The target is SMI1-KNR4 cell-wall, from Bacillaceae; the sequence shown may be only one domain of it.

Target: MVYKEILKKIHDTPTDYKFDKLIDSVIDEDSMLDGIPQDYINFLKEVGYGSVSDGYFMFYGGLIEADEIYDANDNPEIKNILLFGDNFSGDAIGFQTTNNWSIVEIWHEDLSIIPRDEKSFRELAERIFLREL
Starting binder, the first incumbent: MSEDELLFLELFDQFEISIKGLRGFPGVTSVRFLTEESEKVSEDEYVFEAEVEVNEPNEDGEYEEKYYRQEQRVRLDGDEIERSFDYEEIER

Here is the predicted structure of the unmutated complex.
Amino acid sequence: MVYKEILKKIHDTPTDYKFDKLIDSVIDEDSMLDGIPQDYINFLKEVGYGSVSDGYFMFYGGLIEADEIYDANDNPEIKNILLFGDNFSGDAIGFQTTNNWSIVEIWHEDLSIIPRDEKSFRELAERIFLREL
Amino acid sequence: MSEDELLFLELFDQFEISIKGLRGFPGVTSVRFLTEESEKVSEDEYVFEAEVEVNEPNEDGEYEEKYYRQEQRVRLDGDEIERSFDYEEIER
Repeated sequence: MVYKEILKKIHDTPTDYKFDKLIDSVIDEDSMLDGIPQDYINFLKEVGYGSVSDGYFMFYGGLIEADEIYDANDNPEIKNILLFGDNFSGDAIGFQTTNNWSIVEIWHEDLSIIPRDEKSFRELAERIFLREL
Repeated sequence: MSEDELLFLELFDQFEISIKGLRGFPGVTSVRFLTEESEKVSEDEYVFEAEVEVNEPNEDGEYEEKYYRQEQRVRLDGDEIERSFDYEEIER
């Protein structure tokens, strides 16, 4: 179990952490992406998908191409980003696949791509569960 | 366009992004924005509505289409914006 402390928070305060589990076949589709971080796949398997603190952050049940949400005509570089969640305010977070799947934000105002400091998905997820994003 | 209308459109765009993210959830087959039910409800509060169709298994294990109303409330508190959401199964 990679996410024991996160799972404890979900169990202890279910009004703040509303998560559901995924079916293995759904996870298998994402797990076939070459280069996808293993700690993200472990998050899908152990934690699933859902929301932190009603409107703070939403974790998707898999990766979404950024141009499904944003208009790539405004910034073609978003086509290289696969999103795993958003902040309910128009900004999303994902992996930039062309840069070793490093973590980036997309800001909705201008579709700027902002690198995150976290070195792994696990580090970011732990910060989100502490409301330190 | 008025300041109220510009803010409504900006907040609605943010809501659209959040709802489109639900396409990453298991079984979601469509999202539909309920523009006529989305409105400014007071000086400092907006409500946005969407309908989400989900193909999920029933108690017999057979997949069926269910519809959920997704709602976001946005409250303005000075320079801060507070968001909350709720959802409920509906009949369509």

Nothing here has been measured in the laboratory: the structures and the effects on binding are all computational predictions.

## Round 1: Arg23→Lys + Arg83→Gln

Arg23 sits near the end of the binder's first helix and makes only slight contact with the target's Ile64 and Glu68. Arg83, on the last strand, does more: its side chain hydrogen-bonds to the target's Ser89 and to the backbone of Phe88, and lies against both residues.

Status of Arg23→Lys + Arg83→Gln: predicted affinity is about the same as the incumbent's, so the starting binder stays in place.

Lys23 forms a salt bridge with the target's Glu68, while Gln83 loses the hydrogen bonds and keeps only light contact with Asp54, Gly55 and Phe88. A plausible reading is that the new charge pair offsets what the shorter, uncharged Gln83 gives up.

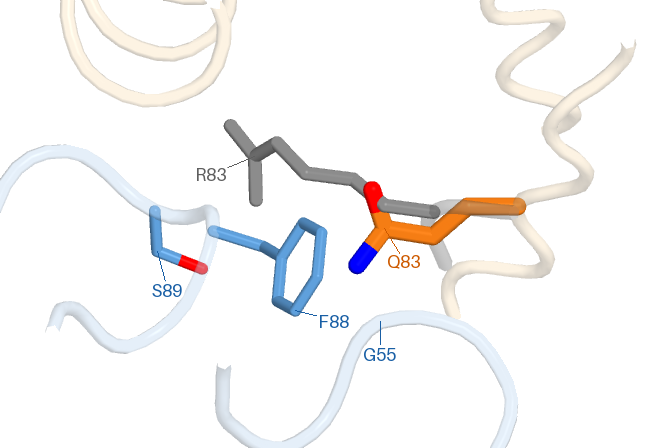
Close-up of Arg83→Gln, with the old side chain in gray, the new one in orange and the target's Gly55, Phe88 and Ser89 in blue. Dashes in these pictures mark polar contacts in a single prediction; the discussion ignores those that don't recur across predictions.

## Round 2: Gly24→Arg + Phe85→Gln

Gly24, at the end of the first helix, has no side chain and meets the target through a backbone-to-backbone hydrogen bond with Gly61. Phe85, on the last strand, packs against the target's Phe88 and uses its own backbone to hydrogen-bond to Asp54.

Predicted affinity for the target after Gly24→Arg + Phe85→Gln: improved. Both mutations are carried forward in the new incumbent.

Arg24 keeps the backbone bond and adds salt bridges to the target's Glu29 and Asp30, a side-chain hydrogen bond to the backbone of Leu63, and packing on Tyr60, Gly62, Leu63 and Ile64. Gln85 still touches Phe88, and its side chain now bonds to the backbone of Asp54. A positive charge facing two acids probably suits this patch, but the round cannot divide the gain between the two mutations.

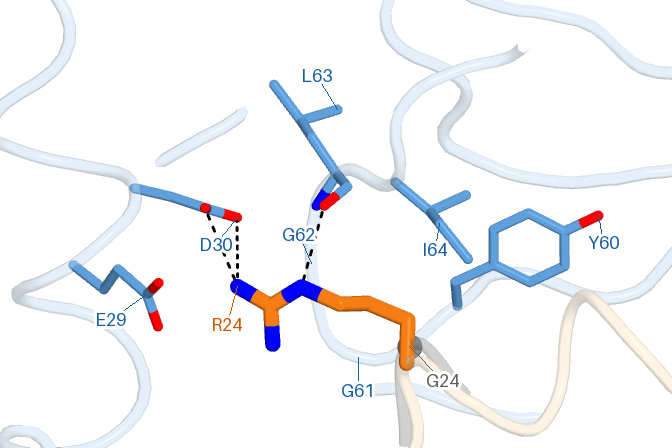
Close-up of Gly24→Arg beside the target's Glu29, Asp30, Tyr60, Gly61, Gly62, Leu63 and Ile64.

## Round 3: Pro26→Trp + Gln85→Asn

Pro26 lies in the loop after the first helix, against the target's Leu22 and Tyr49. Gln85 packs on Asp54 and Phe88, with its side chain bonded to the backbone of Asp54.

Under Pro26→Trp + Gln85→Asn, the interface with the target is predicted to become much weaker. The incumbent stays.

The model offers no reliable placement for this variant, so there are no new contacts to read. Trp is far bulkier than Pro and may not fit the loop, while Asn is shorter than Gln; which change matters more is unresolved.

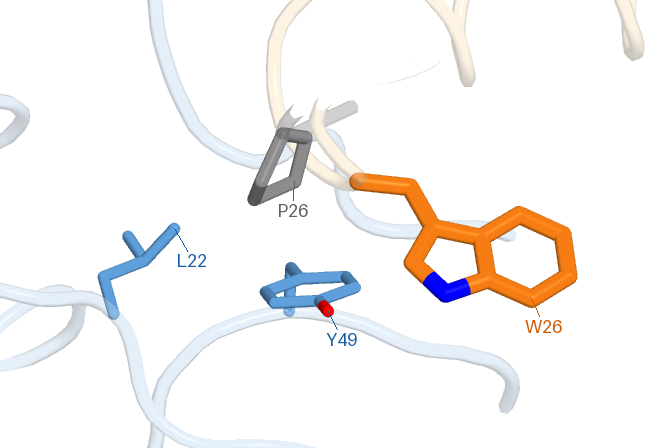
Close-up of Pro26→Trp beside the target's Leu22 and Tyr49.

## Round 4: Phe25→His

Phe25 is the loop residue just before Pro26. Its ring packs against the target's Tyr49, Met58 and Tyr60.

The binder bearing Phe25→His is predicted to underperform the incumbent, which is retained.

His25 remains in contact with Tyr49 only. Next to it, Arg24 also loses its packing on Tyr60 and its backbone bond with Gly61, though it now packs on Gly61. His is aromatic but smaller and more polar than Phe, which may explain the poorer hold on this largely aromatic surface.

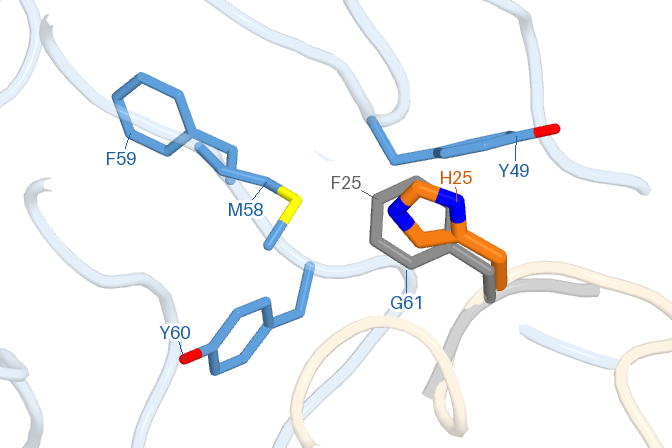
Close-up of Phe25→His beside the target's Tyr49, Met58, Phe59, Tyr60 and Gly61.

## Round 5: Ser18→Asn + Arg24→Met

Ser18, midway along the first helix, hydrogen-bonds to the target's Asp86 and packs on Phe88. Arg24 holds its salt bridges to Glu29 and Asp30, its bonds to Gly61 and Leu63, and its packing from Tyr60 to Ile64.

Introducing Ser18→Asn + Arg24→Met into the binder is predicted to lower its affinity for the target. Neither mutation is kept.

The binder shifts on the target. Asn18 now only grazes Met58, and Met24 keeps packing on Gly62 and Leu63 alone. Contacts made by Gln14 and Lys20 are lost as well. Met carries no charge, so it cannot replace the salt bridges, but the pair leaves the share of each mutation open.

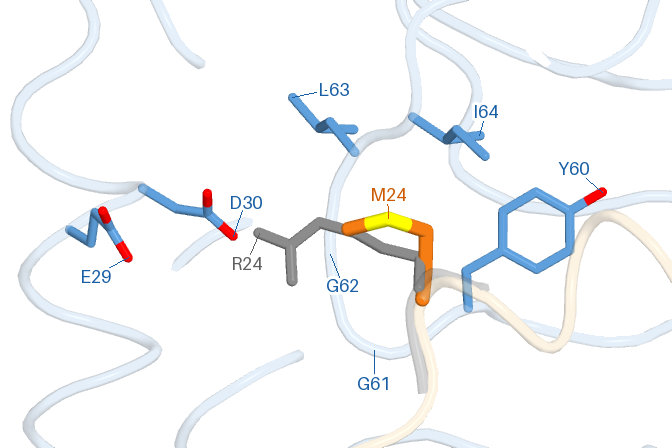
Close-up of Arg24→Met beside the target's Glu29, Asp30, Tyr60, Gly61, Gly62, Leu63 and Ile64.

## Round 6: Pro26→Leu + Gln85→Glu

Pro26 again starts out against the target's Leu22 and Tyr49, and Gln85 against Asp54 and Phe88, with its side-chain bond to the backbone of Asp54.

According to the prediction, Pro26→Leu + Gln85→Glu makes the binder much worse at holding the target. The incumbent is unchanged.

No trustworthy arrangement of the complex emerges, so the contacts cannot explain the drop. One possible factor is charge: Glu85 would bring a negative side chain close to the target's Asp54. The effect of Leu26 cannot be separated from it.

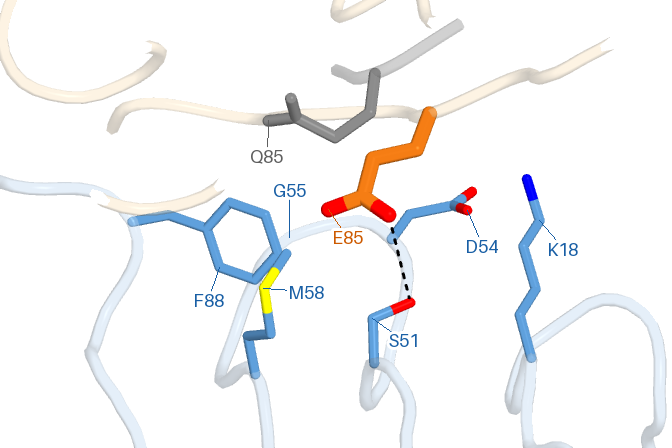
Close-up of Gln85→Glu beside the target's Lys18, Ser51, Asp54, Gly55, Met58 and Phe88.

## Round 7: Arg24→Gln

This round changes Arg24 alone, the residue with salt bridges to the target's Glu29 and Asp30 and a side-chain bond to the backbone of Leu63.

Status of Arg24→Gln: predicted affinity is diminished versus the incumbent, and Arg24 stays.

Gln24 retains the backbone bond with Gly61 and packing on Gly62, Leu63 and Ile64. It loses both salt bridges, the bond to Leu63 and the contact with Tyr60, and nearby Arg23 drops its bond to the backbone of Glu68. Gln is polar but uncharged, so the missing charge pairs are a likely cause.

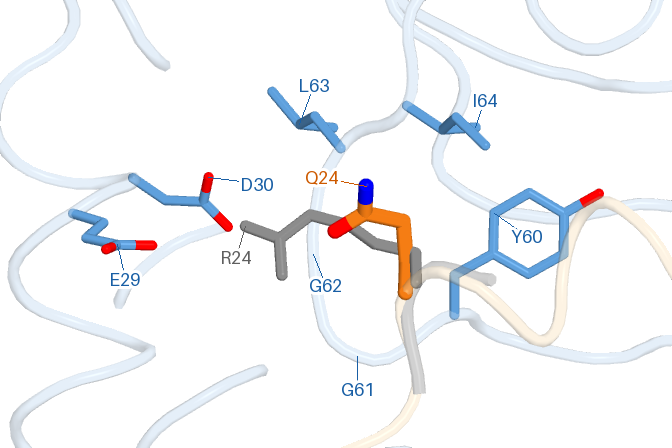
Close-up of Arg24→Gln beside the target's Glu29, Asp30, Tyr60, Gly61, Gly62, Leu63 and Ile64.

## Round 8: Gln85→Phe

Gln85 packs on the target's Asp54 and Phe88, and its side chain bonds to the backbone of Asp54. The mutation restores the starting residue while leaving Arg24 in place.

Predicted affinity for the target after Gln85→Phe: reduced. The incumbent keeps Gln85.

Phe85 packs on Asp54, Gly55 and Phe88 but has no polar side chain with which to replace the hydrogen bond. Arg24 also loses its salt bridge to Glu29. The lost hydrogen bond probably outweighs the extra packing, which suggests that Gln85 contributes to the Round 2 gain.

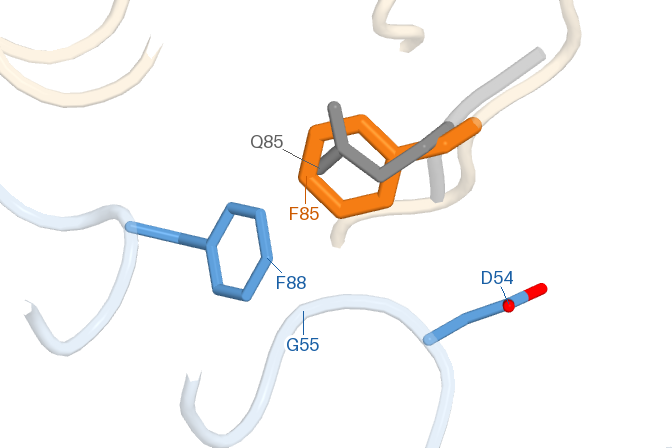
Close-up of Gln85→Phe beside the target's Asp54, Gly55 and Phe88.

## Round 9: Ser18→Arg + Arg24→His

Ser18 bonds to the target's Asp86 and touches Phe88; Arg24 spans the patch from Glu29 and Asp30 to Ile64.

Under Ser18→Arg + Arg24→His, the interface with the target is predicted to become much weaker. Both mutations are dropped.

The pose moves. Arg18 packs on Met58 and makes a backbone-to-backbone bond with Gly61, losing Asp86 and Phe88. His24 keeps its side-chain bond to the backbone of Leu63 and packs on Ile64, but the salt bridges are gone. The much larger side chain at position 18 may force the shift, though the two effects remain tangled.

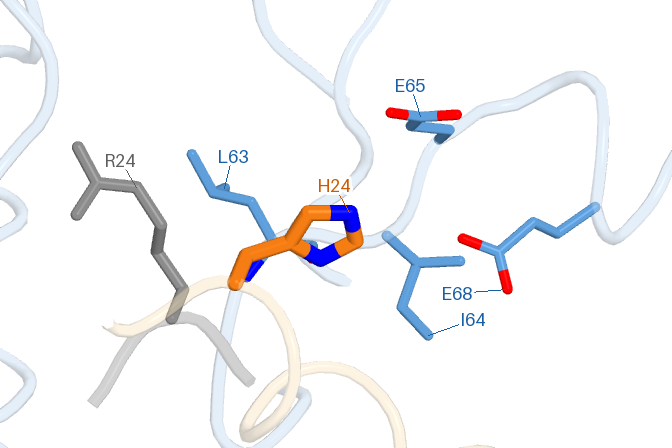
Close-up of Arg24→His, with the old binder laid onto the new pose, beside the target's Leu63, Ile64, Glu65 and Glu68.

## Round 10: Gln14→Glu + Ile17→Glu + Phe25→Tyr

Two first-helix residues change here: Gln14, which packs on the target's Ser89, Gly90 and His108, and Ile17, which packs on Ile69, Tyr70, Gly90 and His108. In the loop, Phe25 covers Tyr49, Met58 and Tyr60.

The binder bearing Gln14→Glu + Ile17→Glu + Phe25→Tyr is predicted to underperform the incumbent by a wide margin. The incumbent remains.

The new pose is too uncertain to interpret. Placing a charged Glu where Ile17 packs is a likely problem, but the blame cannot be assigned among three simultaneous changes.

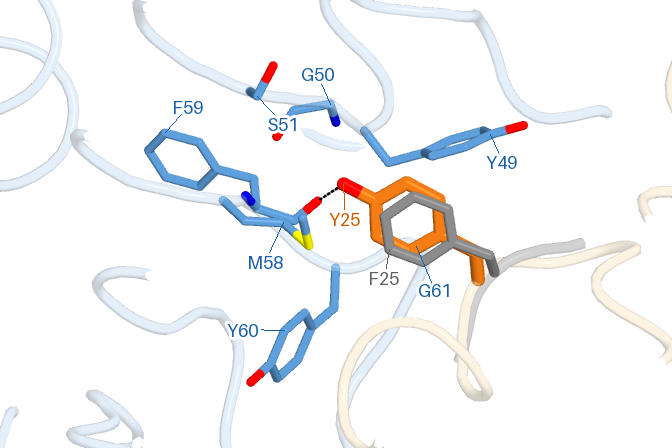
Close-up of Phe25→Tyr beside the target's Tyr49, Gly50, Ser51, Met58, Phe59, Tyr60 and Gly61.

## Round 11: Gln14→Met + Ser18→Arg

Gln14 and Ser18 are one helical turn apart. Gln14 rests on the target's Ser89, Gly90 and His108, while Ser18 bonds to Asp86 and packs on Phe88.

Introducing Gln14→Met + Ser18→Arg into the binder is predicted to lower its affinity for the target greatly. Neither is carried forward.

Again the model does not settle on a dependable pose. Arg18 is much larger than Ser and may crowd the helix against the target, but Met14 could also contribute.

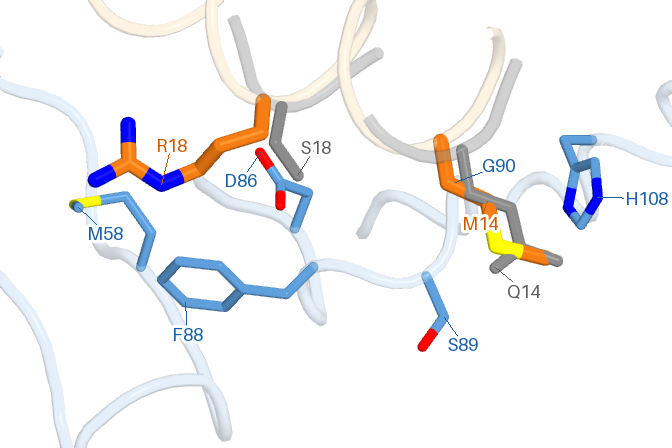
Close-up of Gln14→Met and Ser18→Arg beside the target's Met58, Asp86, Phe88, Ser89, Gly90 and His108.

## Round 12: Arg24→Gln + Phe25→Tyr + Gln85→Asn

All three residues are in contact with the target: Arg24 with the acids and the Tyr60–Ile64 stretch, Phe25 with Tyr49, Met58 and Tyr60, and Gln85 with Asp54 and Phe88.

According to the prediction, Arg24→Gln + Phe25→Tyr + Gln85→Asn makes the binder much worse at holding the target. The incumbent stands.

The binding mode cannot be modelled with confidence. Losing the charge of Arg24 probably hurts, as in Round 7, but the larger drop here has no assignable source.

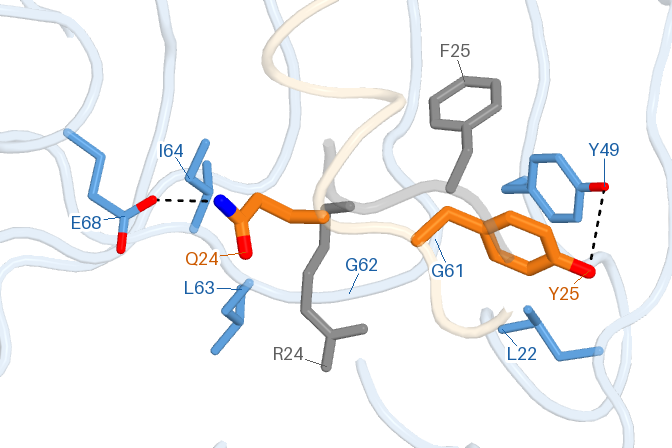
Close-up of Arg24→Gln and Phe25→Tyr beside the target's Leu22, Tyr49, Gly61, Gly62, Leu63, Ile64 and Glu68.

## Round 13: Ser18→Asn

Ser18 changes alone. Its side chain hydrogen-bonds to the target's Asp86 and packs on Phe88.

Status of Ser18→Asn: predicted affinity is improved over the incumbent. Asn18 is carried forward.

Asn18 keeps the bond to Asp86 and packs on Met58, Asp86 and Phe88, even as Arg24 loses its salt bridge to Glu29. Asn is slightly larger than Ser and still polar, which probably lets it add contact without giving up the hydrogen bond.

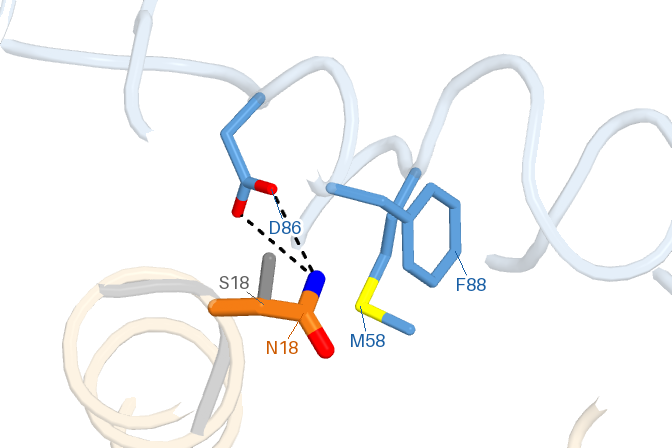
Close-up of Ser18→Asn beside the target's Met58, Asp86 and Phe88.

## Round 14: Arg24→Gly

In this incumbent, Arg24 has a salt bridge to the target's Asp30, a side-chain bond to the backbone of Leu63, a backbone bond with Gly61 and packing from Tyr60 to Ile64.

Predicted affinity for the target after Arg24→Gly: essentially unchanged. The incumbent, with Arg24, is kept.

Gly24 retains only the backbone bond with Gly61, and Lys20 loses its bond to the backbone of Ile69. The contacts do not explain why so large a loss costs so little.

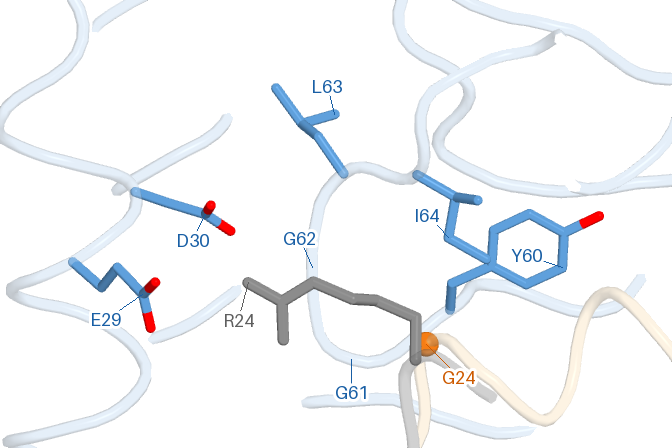
Close-up of Arg24→Gly beside the target's Glu29, Asp30, Tyr60, Gly61, Gly62, Leu63 and Ile64.

## Round 15: Asp13→Glu + Ile17→Val + Phe25→His

Asp13, on the first helix, makes slight contact with the target's His108. Ile17 packs on Ile69, Tyr70, Gly90 and His108, and Phe25 on Tyr49, Met58 and Tyr60.

Under Asp13→Glu + Ile17→Val + Phe25→His, the interface with the target is predicted to become stronger. All three mutations join the incumbent.

Glu13 now packs on His108. Val17 gives up His108 but touches Asp86, and His25 keeps all three of Phe25's contacts. Arg24 loses its backbone bond with Gly61. The longer Glu13 may compensate for the shorter Val17 at His108, but no single mutation can claim the gain.

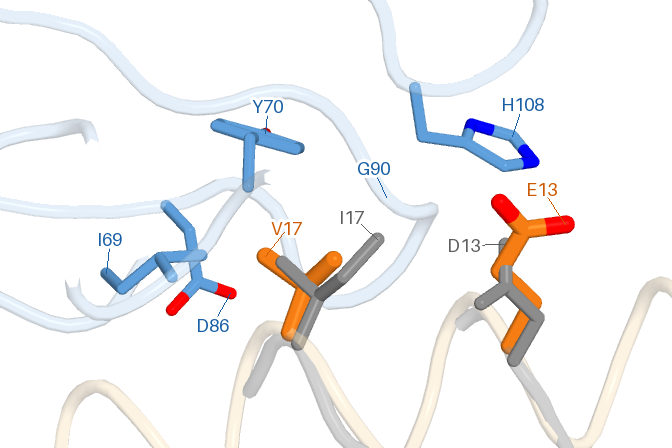
Close-up of Ile17→Val and Asp13→Glu beside the target's Ile69, Tyr70, Asp86, Gly90 and His108.

## Round 16: Gly21→Lys

Gly21, on the first helix, has only light contact with the target's Tyr60 and Ile69.

The binder bearing Gly21→Lys is predicted to fall far short of the incumbent, so Gly21 stays.

No pose is reliable enough to show where Lys21 goes. A long, charged side chain may simply not fit where Gly had none.

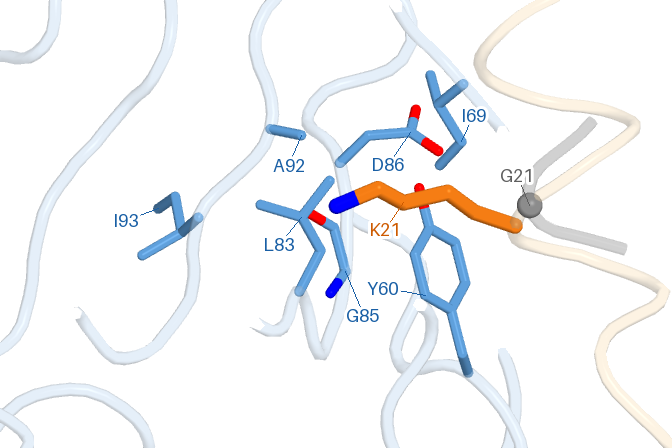
Close-up of Gly21→Lys, with the variant laid onto the earlier design's pose, beside the target's Tyr60, Ile69, Leu83, Gly85, Asp86, Ala92 and Ile93.

## The final binder and what this target wants

The overall best is the incumbent from Round 15, predicted to bind far better than the starting binder.

Final binder: MSEDELLFLELFEQFEVNIKGLRRHPGVTSVRFLTEESEKVSEDEYVFEAEVEVNEPNEDGEYEEKYYRQEQRVRLDGDEIERSQDYEEIER

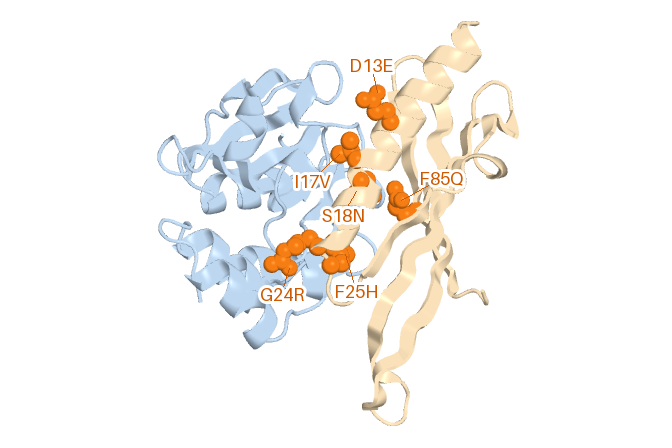
The whole final complex, with the target in pale blue, the binder in pale orange and the side chains that differ from the start as orange spheres.

The predictions favor a first helix that lies closely on the target. Position 18 wants a small polar side chain that reaches Asp86: Asn improves on Ser by itself, while Arg appears only in much weaker combinations. Position 17 suits a compact hydrophobic residue, and Gly21 is best left alone. Gln14 is also worth keeping, though its replacements were never tested singly.

At position 24, Arg can pair with the target's acids, and Gln alone is worse. Yet Gly does about as well once Asn18 is present, so the value of Arg depends on its surroundings. Gln85 is better supported: Phe is worse there, while Asn and Glu were tried only alongside other changes.

In the loop, an aromatic residue at position 25 covers Tyr49, Met58 and Tyr60. His is worse alone but acceptable with Glu13, Val17 and Asn18 in place, so context matters here too. Pro26 is the cautious choice, since Trp and Leu both came with steep predicted losses, each alongside a change at position 85. The main things to avoid are bulk or charge at tightly packed helix positions and the loss of polar side chains that already have partners.